Side-chain changes in a minibinder against a DUF5640 protein

The target is a DUF5640 domain-containing protein from Bacteroides thetaiotaomicron.

Target sequence: MSNSIGGCSSDDDDWMDLDSKHLVGTWSTGTEGTHKYLKFENDGTGYYALLNGASFLTNYLFTYEISGDNINIEITYSDDGNKLKGQKKVWECLFSKDILKIKNGSEDGTYKRVE

Starting binder sequence: DLEELIKAFKKVLKRLMAVLKALSNDDDDDDELLDILEDLVEELEELYRKIRRKSKDSKNEKVRQVIFEYFLMKELVREFRRRRRRRRRR

Co-folded model of the target and the binder:
Amino acid sequence: MSNSIGGCSSDDDDWMDLDSKHLVGTWSTGTEGTHKYLKFENDGTGYYALLNGASFLTNYLFTYEISGDNINIEITYSDDGNKLKGQKKVWECLFSKDILKIKNGSEDGTYKRVE
Amino acid sequence: DLEELIKAFKKVLKRLMAVLKALSNDDDDDDELLDILEDLVEELEELYRKIRRKSKDSKNEKVRQVIFEYFLMKELVREFRRRRRRRRRR
Repeated sequence: MSNSIGGCSSDDDDWMDLDSKHLVGTWSTGTEGTHKYLKFENDGTGYYALLNGASFLTNYLFTYEISGDNINIEITYSDDGNKLKGQKKVWECLFSKDILKIKNGSEDGTYKRVE
Repeated sequence: DLEELIKAFKKVLKRLMAVLKALSNDDDDDDELLDILEDLVEELEELYRKIRRKSKDSKNEKVRQVIFEYFLMKELVREFRRRRRRRRRR
């Protein structure tokens, strides 16, 4: 078996490989209570917001790179005086057309594509 | 000049989110808060348009954040109006 076959060990029946074309867009865990939003841009930048109801709790910009089943990010700006700038995170994911599961970190959750 | 517009945008956004939170916690419609919400939405939209016209640097992080915050505000207001319409039909 070649290295080209062994690149991914995810469950092929329900999930697909991460790919930047399908990742681009806006994703949300919901609209009530504590809820989260992610936006991925096609230029390798993105946005994250954590809200409680209508209150922003955390809000930052990042750059990202896909590595296997992971999204590697670096925070580039936060409006709290850039206290988050420079932080790096690795999000371990399960991915499909309309579902993005982030399995770890404070940004964890099941995100659905926003229309 | 752009910095002043961004400061104004953030100030109006903060007020708008506070009004939206107050309306969401109260099951009865408050006509004055509803009027204030509409005024703030219009003011924020005007500030957003001015920021977009003056932004010549696509790498400006504050402008990128304004764009994201404006989009989220629109989504939250749209959802509030949907839920309010459902309540009124009862």

Every structure and binding effect described here is computed, not measured.

What does E61P, in the binder's third helix, do?

Result: The variant is predicted to bind better and becomes the parent sequence, on which further changes are made. Glutamate lies against target L61, T76 and Y77, while proline keeps only Y77. Elsewhere, binder F68 gains target E41 and L61, binder L72 gains target L51, and binder F71 leaves target T26. A compact side chain may let the helix settle more favorably.

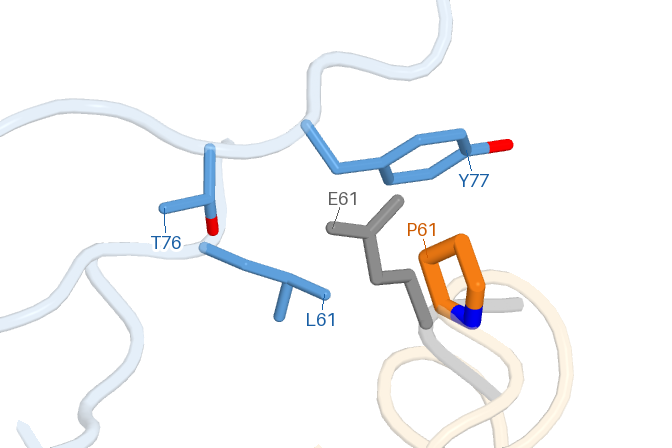
E61P beside target L61, T76 and Y77, with the old side chain gray, the new one orange and target residues blue. These views use one predicted model apiece and draw its polar contacts as dashes; the text counts only contacts that most of the models share.

How does L13A+F68S fare?

Result: It comes out far behind in the prediction and is dropped. In the parent sequence, L13 in the first helix only grazes target F56, whereas F68 rests against target K39, E41, Y47 and L61. The variant cannot be placed reliably on the target. Losing the aromatic ring is the likelier cause, though the pair does not isolate it.

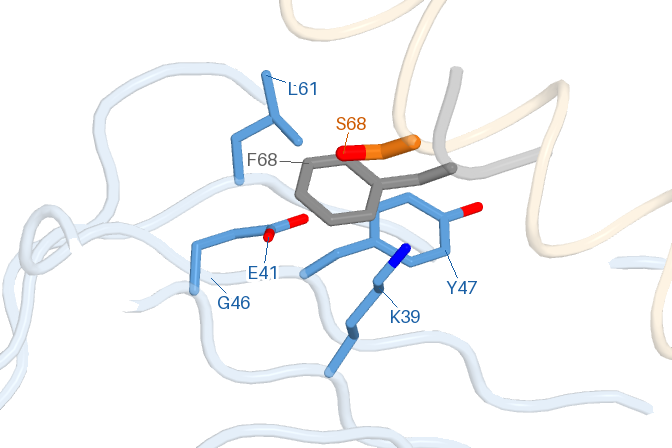
F68S with target K39, E41, Y47 and L61.

What happens with P61A+L72I?

Result: Predicted binding is about the same, so the parent sequence stays. Alanine gives up proline's contact with target Y77 and just brushes target L61. Isoleucine meets the same target residues as leucine, Y37, L51 and F56, suggesting that this hydrophobic patch accepts either aliphatic shape.

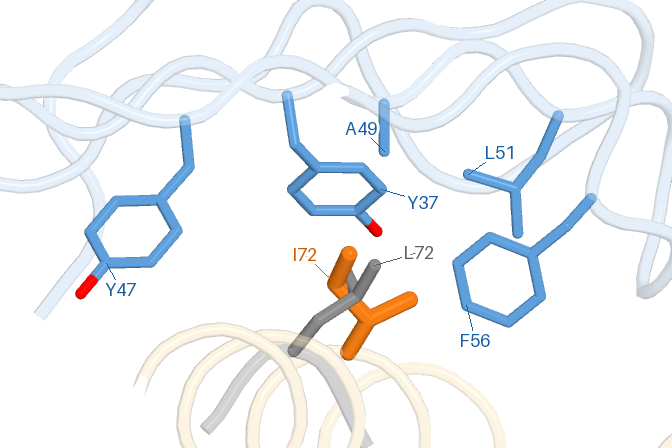
L72I among target Y37, Y47, A49, L51 and F56.

How does K10Y+L72Y compare with the parent sequence?

Result: It underperforms badly in silico and is discarded. The changes remove the lysine that forms a salt bridge with target D79 and put a large, polar-tipped ring where leucine meets target Y37, L51 and F56. Lost charge pairing or crowding could be responsible, but there is no dependable model of the new contacts.

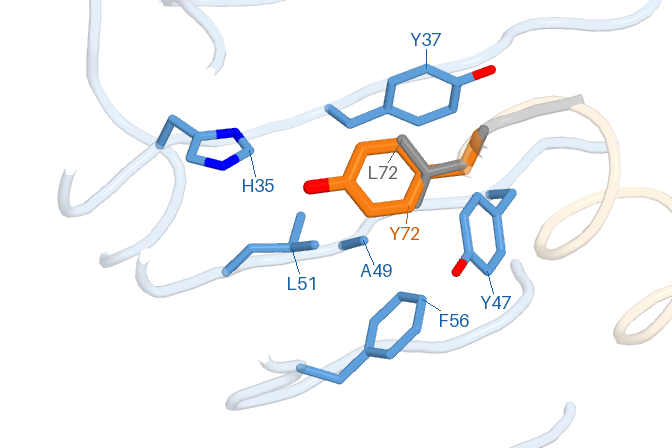
L72Y, laid onto the parent sequence's pose, near target H35, Y37, L51 and F56.

What is the effect of P61M?

Result: The variant is predicted to bind worse, and proline stays. Methionine keeps target Y77 and adds target L61, so contacts alone do not explain the decline. Both long side chains tried here, glutamate and methionine, trail proline, while alanine holds level as part of a pair. The position seems to favor small residues.

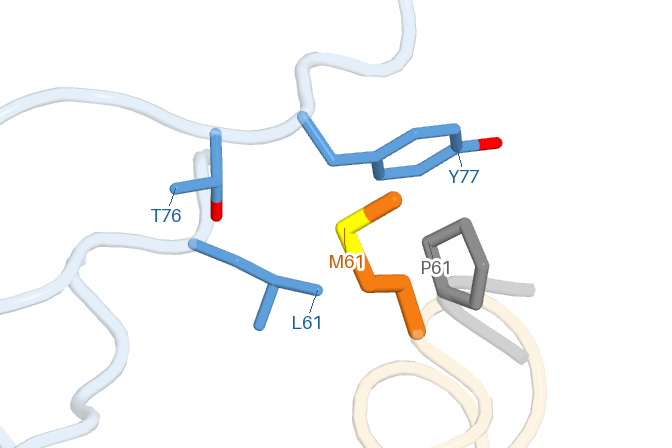
P61M beside target L61, T76 and Y77.

What comes of E75K+E79Y, farther along the third helix?

Result: The prediction puts it far behind, and neither change is kept. The parent sequence's E75 touches target V114, and its E79 touches target T31. The variant has no trustworthy bound arrangement, so it is unclear whether the charge reversal, the bulky ring or both do the damage.

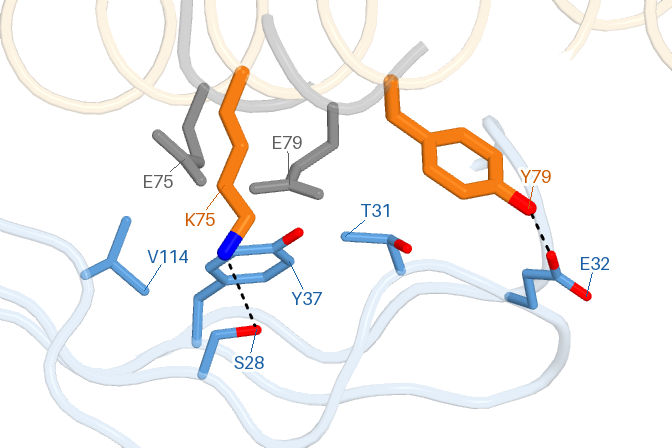
E75K+E79Y near target T31, E32, Y37 and V114.

How does F68L do?

Result: It is predicted to bind far worse, so phenylalanine remains. The ring spans target K39, E41, Y47 and L61, and with leucine no reliable complex emerges. Since this change stands alone, hydrophobicity is apparently not enough here. A broad, flat ring probably covers the target's tyrosine, leucine and the carbon stems of its charged residues better, which also fits the serine variant.

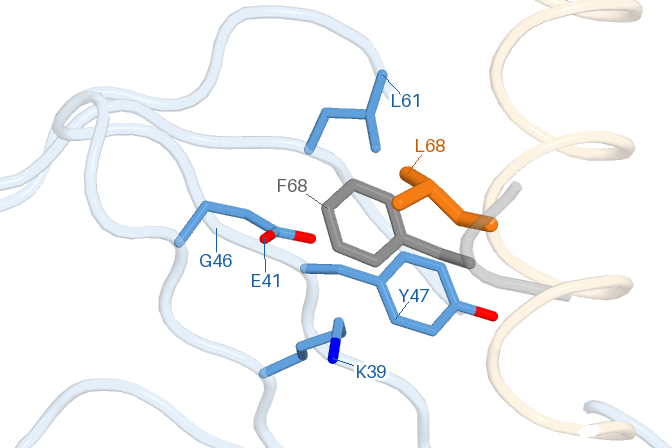
F68L with target K39, E41, Y47 and L61.

Where does M17W+R64Y land?

Result: It lands far behind in the prediction and is set aside. In the parent sequence, M17 sits against target A54 and F56, and R64 donates a hydrogen bond to target T45. Rigid aromatic rings may fit poorly where flexible chains lie, but the variant's placement is uncertain and neither change can be singled out.

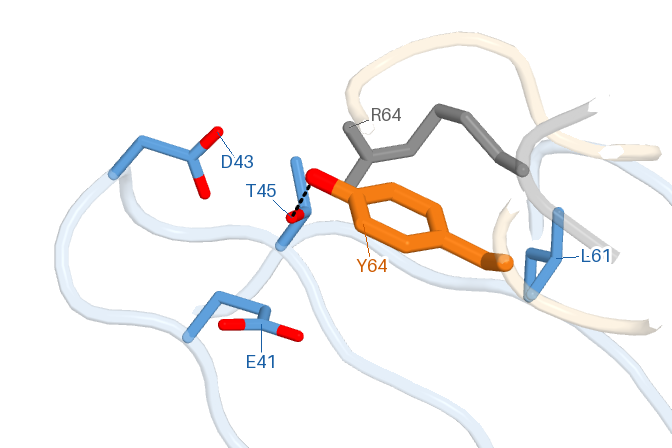
R64Y near target E41, D43, T45 and L61.

What does E69M+F71E do?

Result: It outperforms the parent sequence by a wide margin in silico and replaces it. Binder E69 sits near target D79, another negative charge, whereas methionine is neutral and lies against target F56. Position 71 is marginal either way, with phenylalanine skimming target Y37 and glutamate skimming target Y37 and K39. Binder L13 also closes on target F56, and binder K21 on target A54. Trading repulsion for a hydrophobic contact is a plausible explanation, although the two changes share the credit.

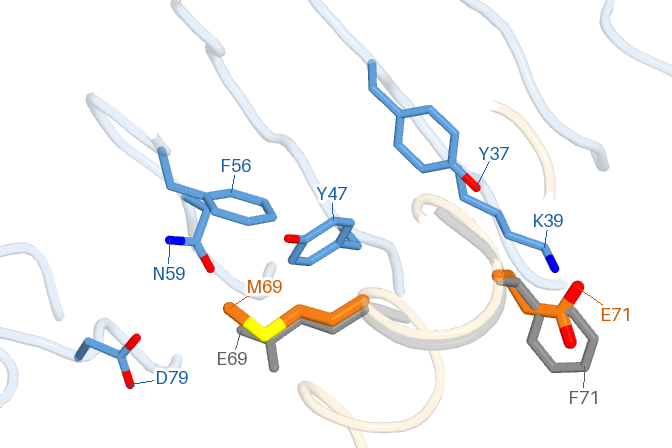
E69M+F71E with target Y37, K39, F56 and D79.

How does L76E affect the design?

Result: The variant underperforms in silico, and leucine stays. Leucine touches target T31, while glutamate forms hydrogen bonds with target H35 and Y37 and leans on target L51. Binder E75 gains target Y37, but binder L72 loses target L51. The new bonds may fail to repay that loss and the cost of drawing a charge out of water.

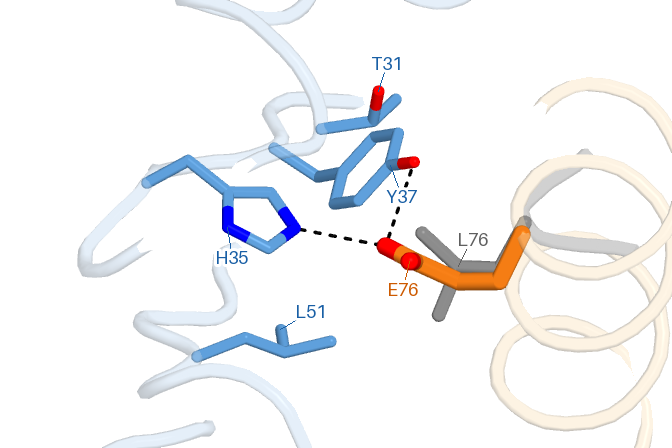
L76E among target T31, H35, Y37 and L51.

What about E75R+L76M?

Result: Predicted binding is far worse, so both changes are dropped. Position 75 shifts from target V114 to T26, position 76 shifts from target T31 to H35, and binder K21 loses target A54. These modest rearrangements do not explain so large a fall. Both variants with a positive charge at 75 fare very poorly, though each carries a second change.

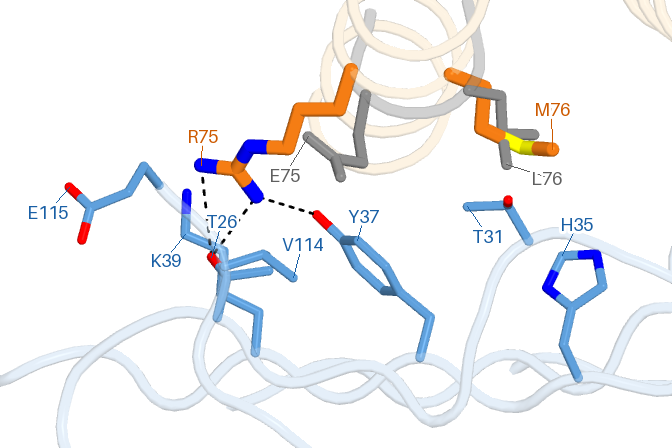
E75R+L76M near target T26, T31, H35 and V114.

What follows from M17A+K21D in the first helix?

Result: The variant comes out ahead in the prediction and becomes the parent sequence. Methionine reaches target L51, A54 and F56, while alanine keeps only A54. Lysine merely touches target A54, but aspartate nestles against target G53 and A54 and hydrogen-bonds to the A54 backbone and to S55. Binder L20 and L76 also gain target A54, as binder E75 draws away from target V114. Together, the shorter side chains may let this target turn sit closer, with aspartate accepting its hydrogen bonds.

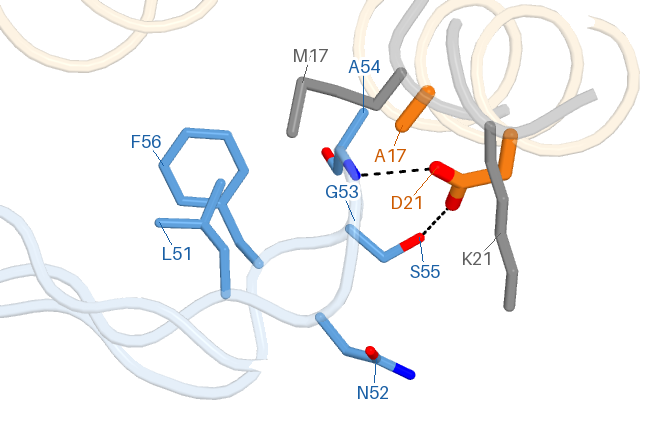
M17A+K21D beside the target stretch from L51 to F56.

How does E75H+L76E perform?

Result: It runs about level in silico and is not adopted. Histidine contacts target Y37 and V114, where glutamate hardly reaches V114. Position 76 exchanges target T31 and A54 for hydrogen bonds to target H35 and Y37 and contact with L51. Binder E71 gains a hydrogen bond to target T26, but binder L72 loses target L51 and binder D21 sits less snugly on target A54. Gains and losses may cancel.

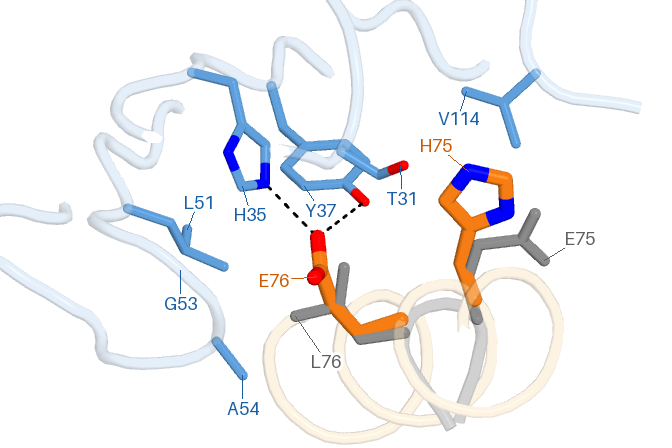
E75H+L76E with target H35, Y37, L51 and V114.

What is the outcome of R64K+E79V?

Result: The prediction is essentially unchanged, and the parent sequence stands. Lysine replaces arginine's hydrogen bond to target T45 with a contact on target L61. Valine touches target T31 just as glutamate does, suggesting that this contact needs no negative charge.

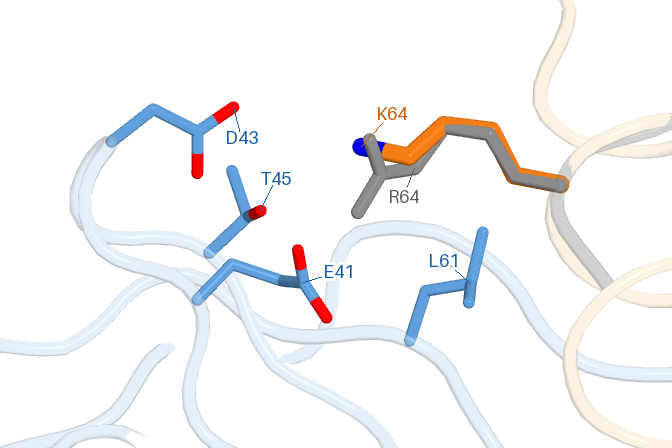
R64K near target E41, D43, T45 and L61.

What does L76E alone do now that the binder carries A17 and D21?

Result: It is predicted to bind about equally well and is not kept. Leucine's contacts with target T31 and A54 give way to hydrogen bonds with target H35 and Y37, and glutamate again takes target L51 from binder L72. The same change is unfavorable before M17A+K21D, so its cost seems to depend on its surroundings, though the similar contacts do not reveal why.

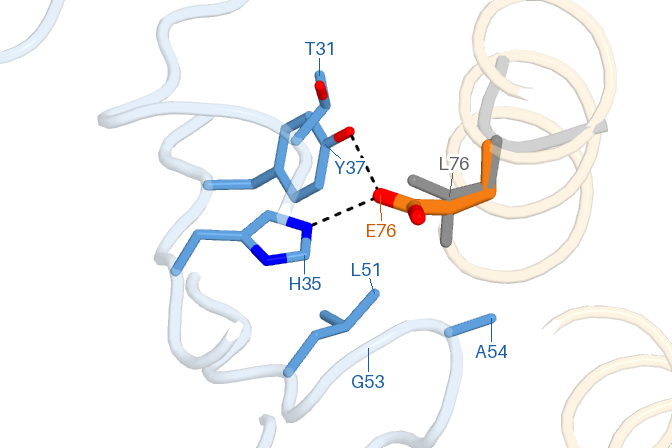
L76E among target T31, H35, Y37, L51 and A54.

How does L13M+Q65E turn out?

Result: It comes out about even in the prediction, leaving the parent sequence in place. Methionine meets target F56 as leucine does. Glutamine hydrogen-bonds to target N59 and D79 and lies against target Y77, while glutamate bonds to Y77 and brings its negative charge close to D79. The new bond or the methionine may offset the expected repulsion.

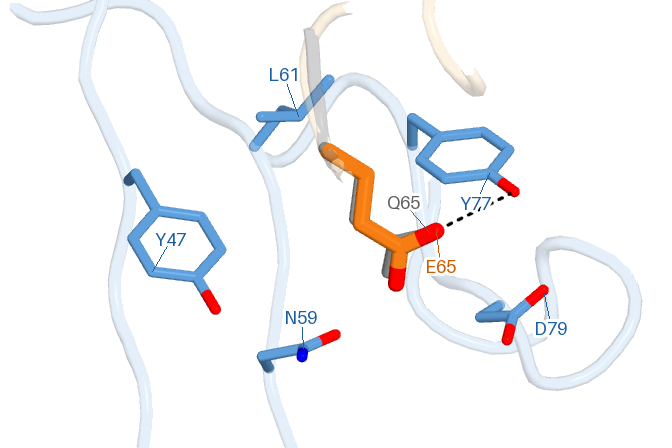
Q65E with target N59, Y77 and D79.

What happens with E79V+R83K?

Result: Predicted binding hardly moves, and neither change is carried forward. Valine again preserves the contact with target T31. Lysine lacks arginine's hydrogen bond to target T31 but retains the salt bridge with target E32, so positive charge may be the useful feature at 83.

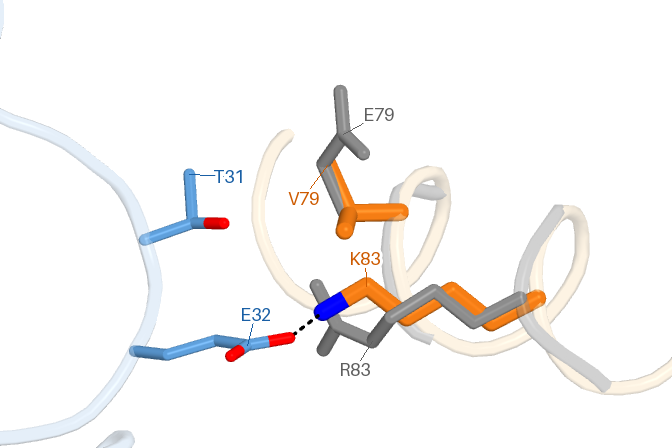
E79V+R83K beside target T31 and E32.

How does L13F+L72Y fare?

Result: It underperforms heavily in silico and is rejected. Phenylalanine keeps leucine's contact with target F56. Tyrosine retains target Y37, L51 and F56 and adds a hydrogen bond to target H35, but binder L76 and R83 both lose their hold on target T31. The larger ring may push the end of the helix away. Both variants containing L72Y fall far behind, though neither tests it alone.

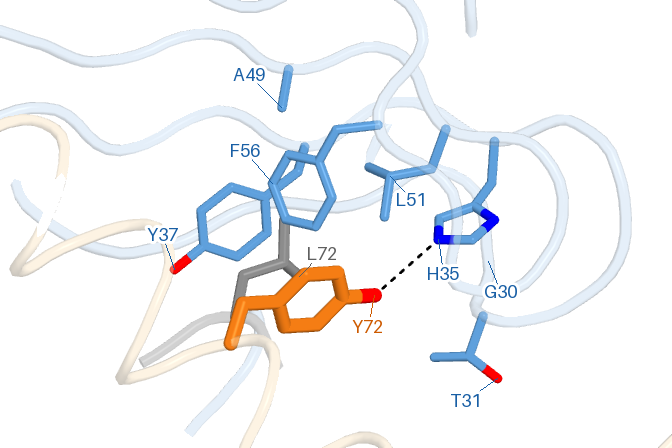
L72Y among target T31, H35, Y37, L51 and F56.

The best design overall carries M17A+K21D+E61P+E69M+F71E. It is predicted to bind far better than the starting binder, and its interface is modelled with confidence.

Final binder sequence: DLEELIKAFKKVLKRLAAVLDALSNDDDDDDELLDILEDLVEELEELYRKIRRKSKDSKNPKVRQVIFMYELMKELVREFRRRRRRRRRR

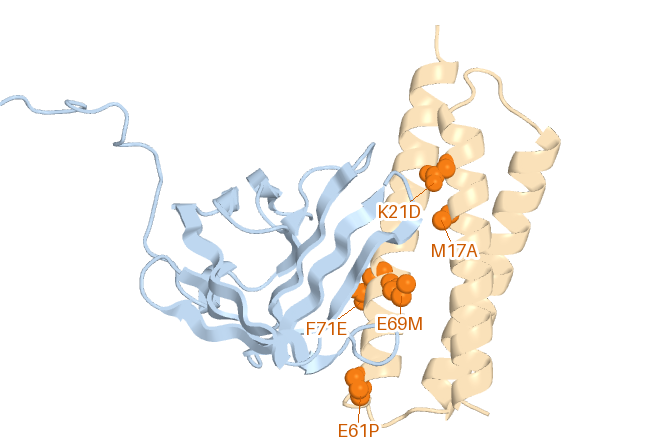
The final complex, with the target pale blue, the binder pale orange and side chains that differ from the start shown as orange spheres.

The predictions favor a binder whose third helix lays a hydrophobic center across the target's strands. That means phenylalanine at 68 against target Y47 and L61, and leucine or isoleucine at 72 against target Y37, L51 and F56. They also favor methionine at 69, beside target F56, together with glutamate at 71, which forms a salt bridge with target K39 in the final model. Position 61 suits a compact residue such as proline, and in the first helix, alanine at 17 paired with aspartate at 21 suits the target turn around A54.

Polar contacts surround this center: binder K10 with target D79, binder Q65 with target N59 and D79, and a positive residue at binder position 83 with target E32. Binder positions 64, 65, 79 and 83 tolerate some substitution without a predicted gain.

The predictions argue against losing the ring at 68 or placing a long side chain at 61. Less certainly, since the evidence comes from paired changes, they disfavor tyrosine at 72, a positive charge at 75, a negative charge at 69, and large rings at 17 and 64. Extra hydrogen bonds are not enough in themselves: glutamate at 76 makes them in every variant that carries it, yet never improves predicted binding.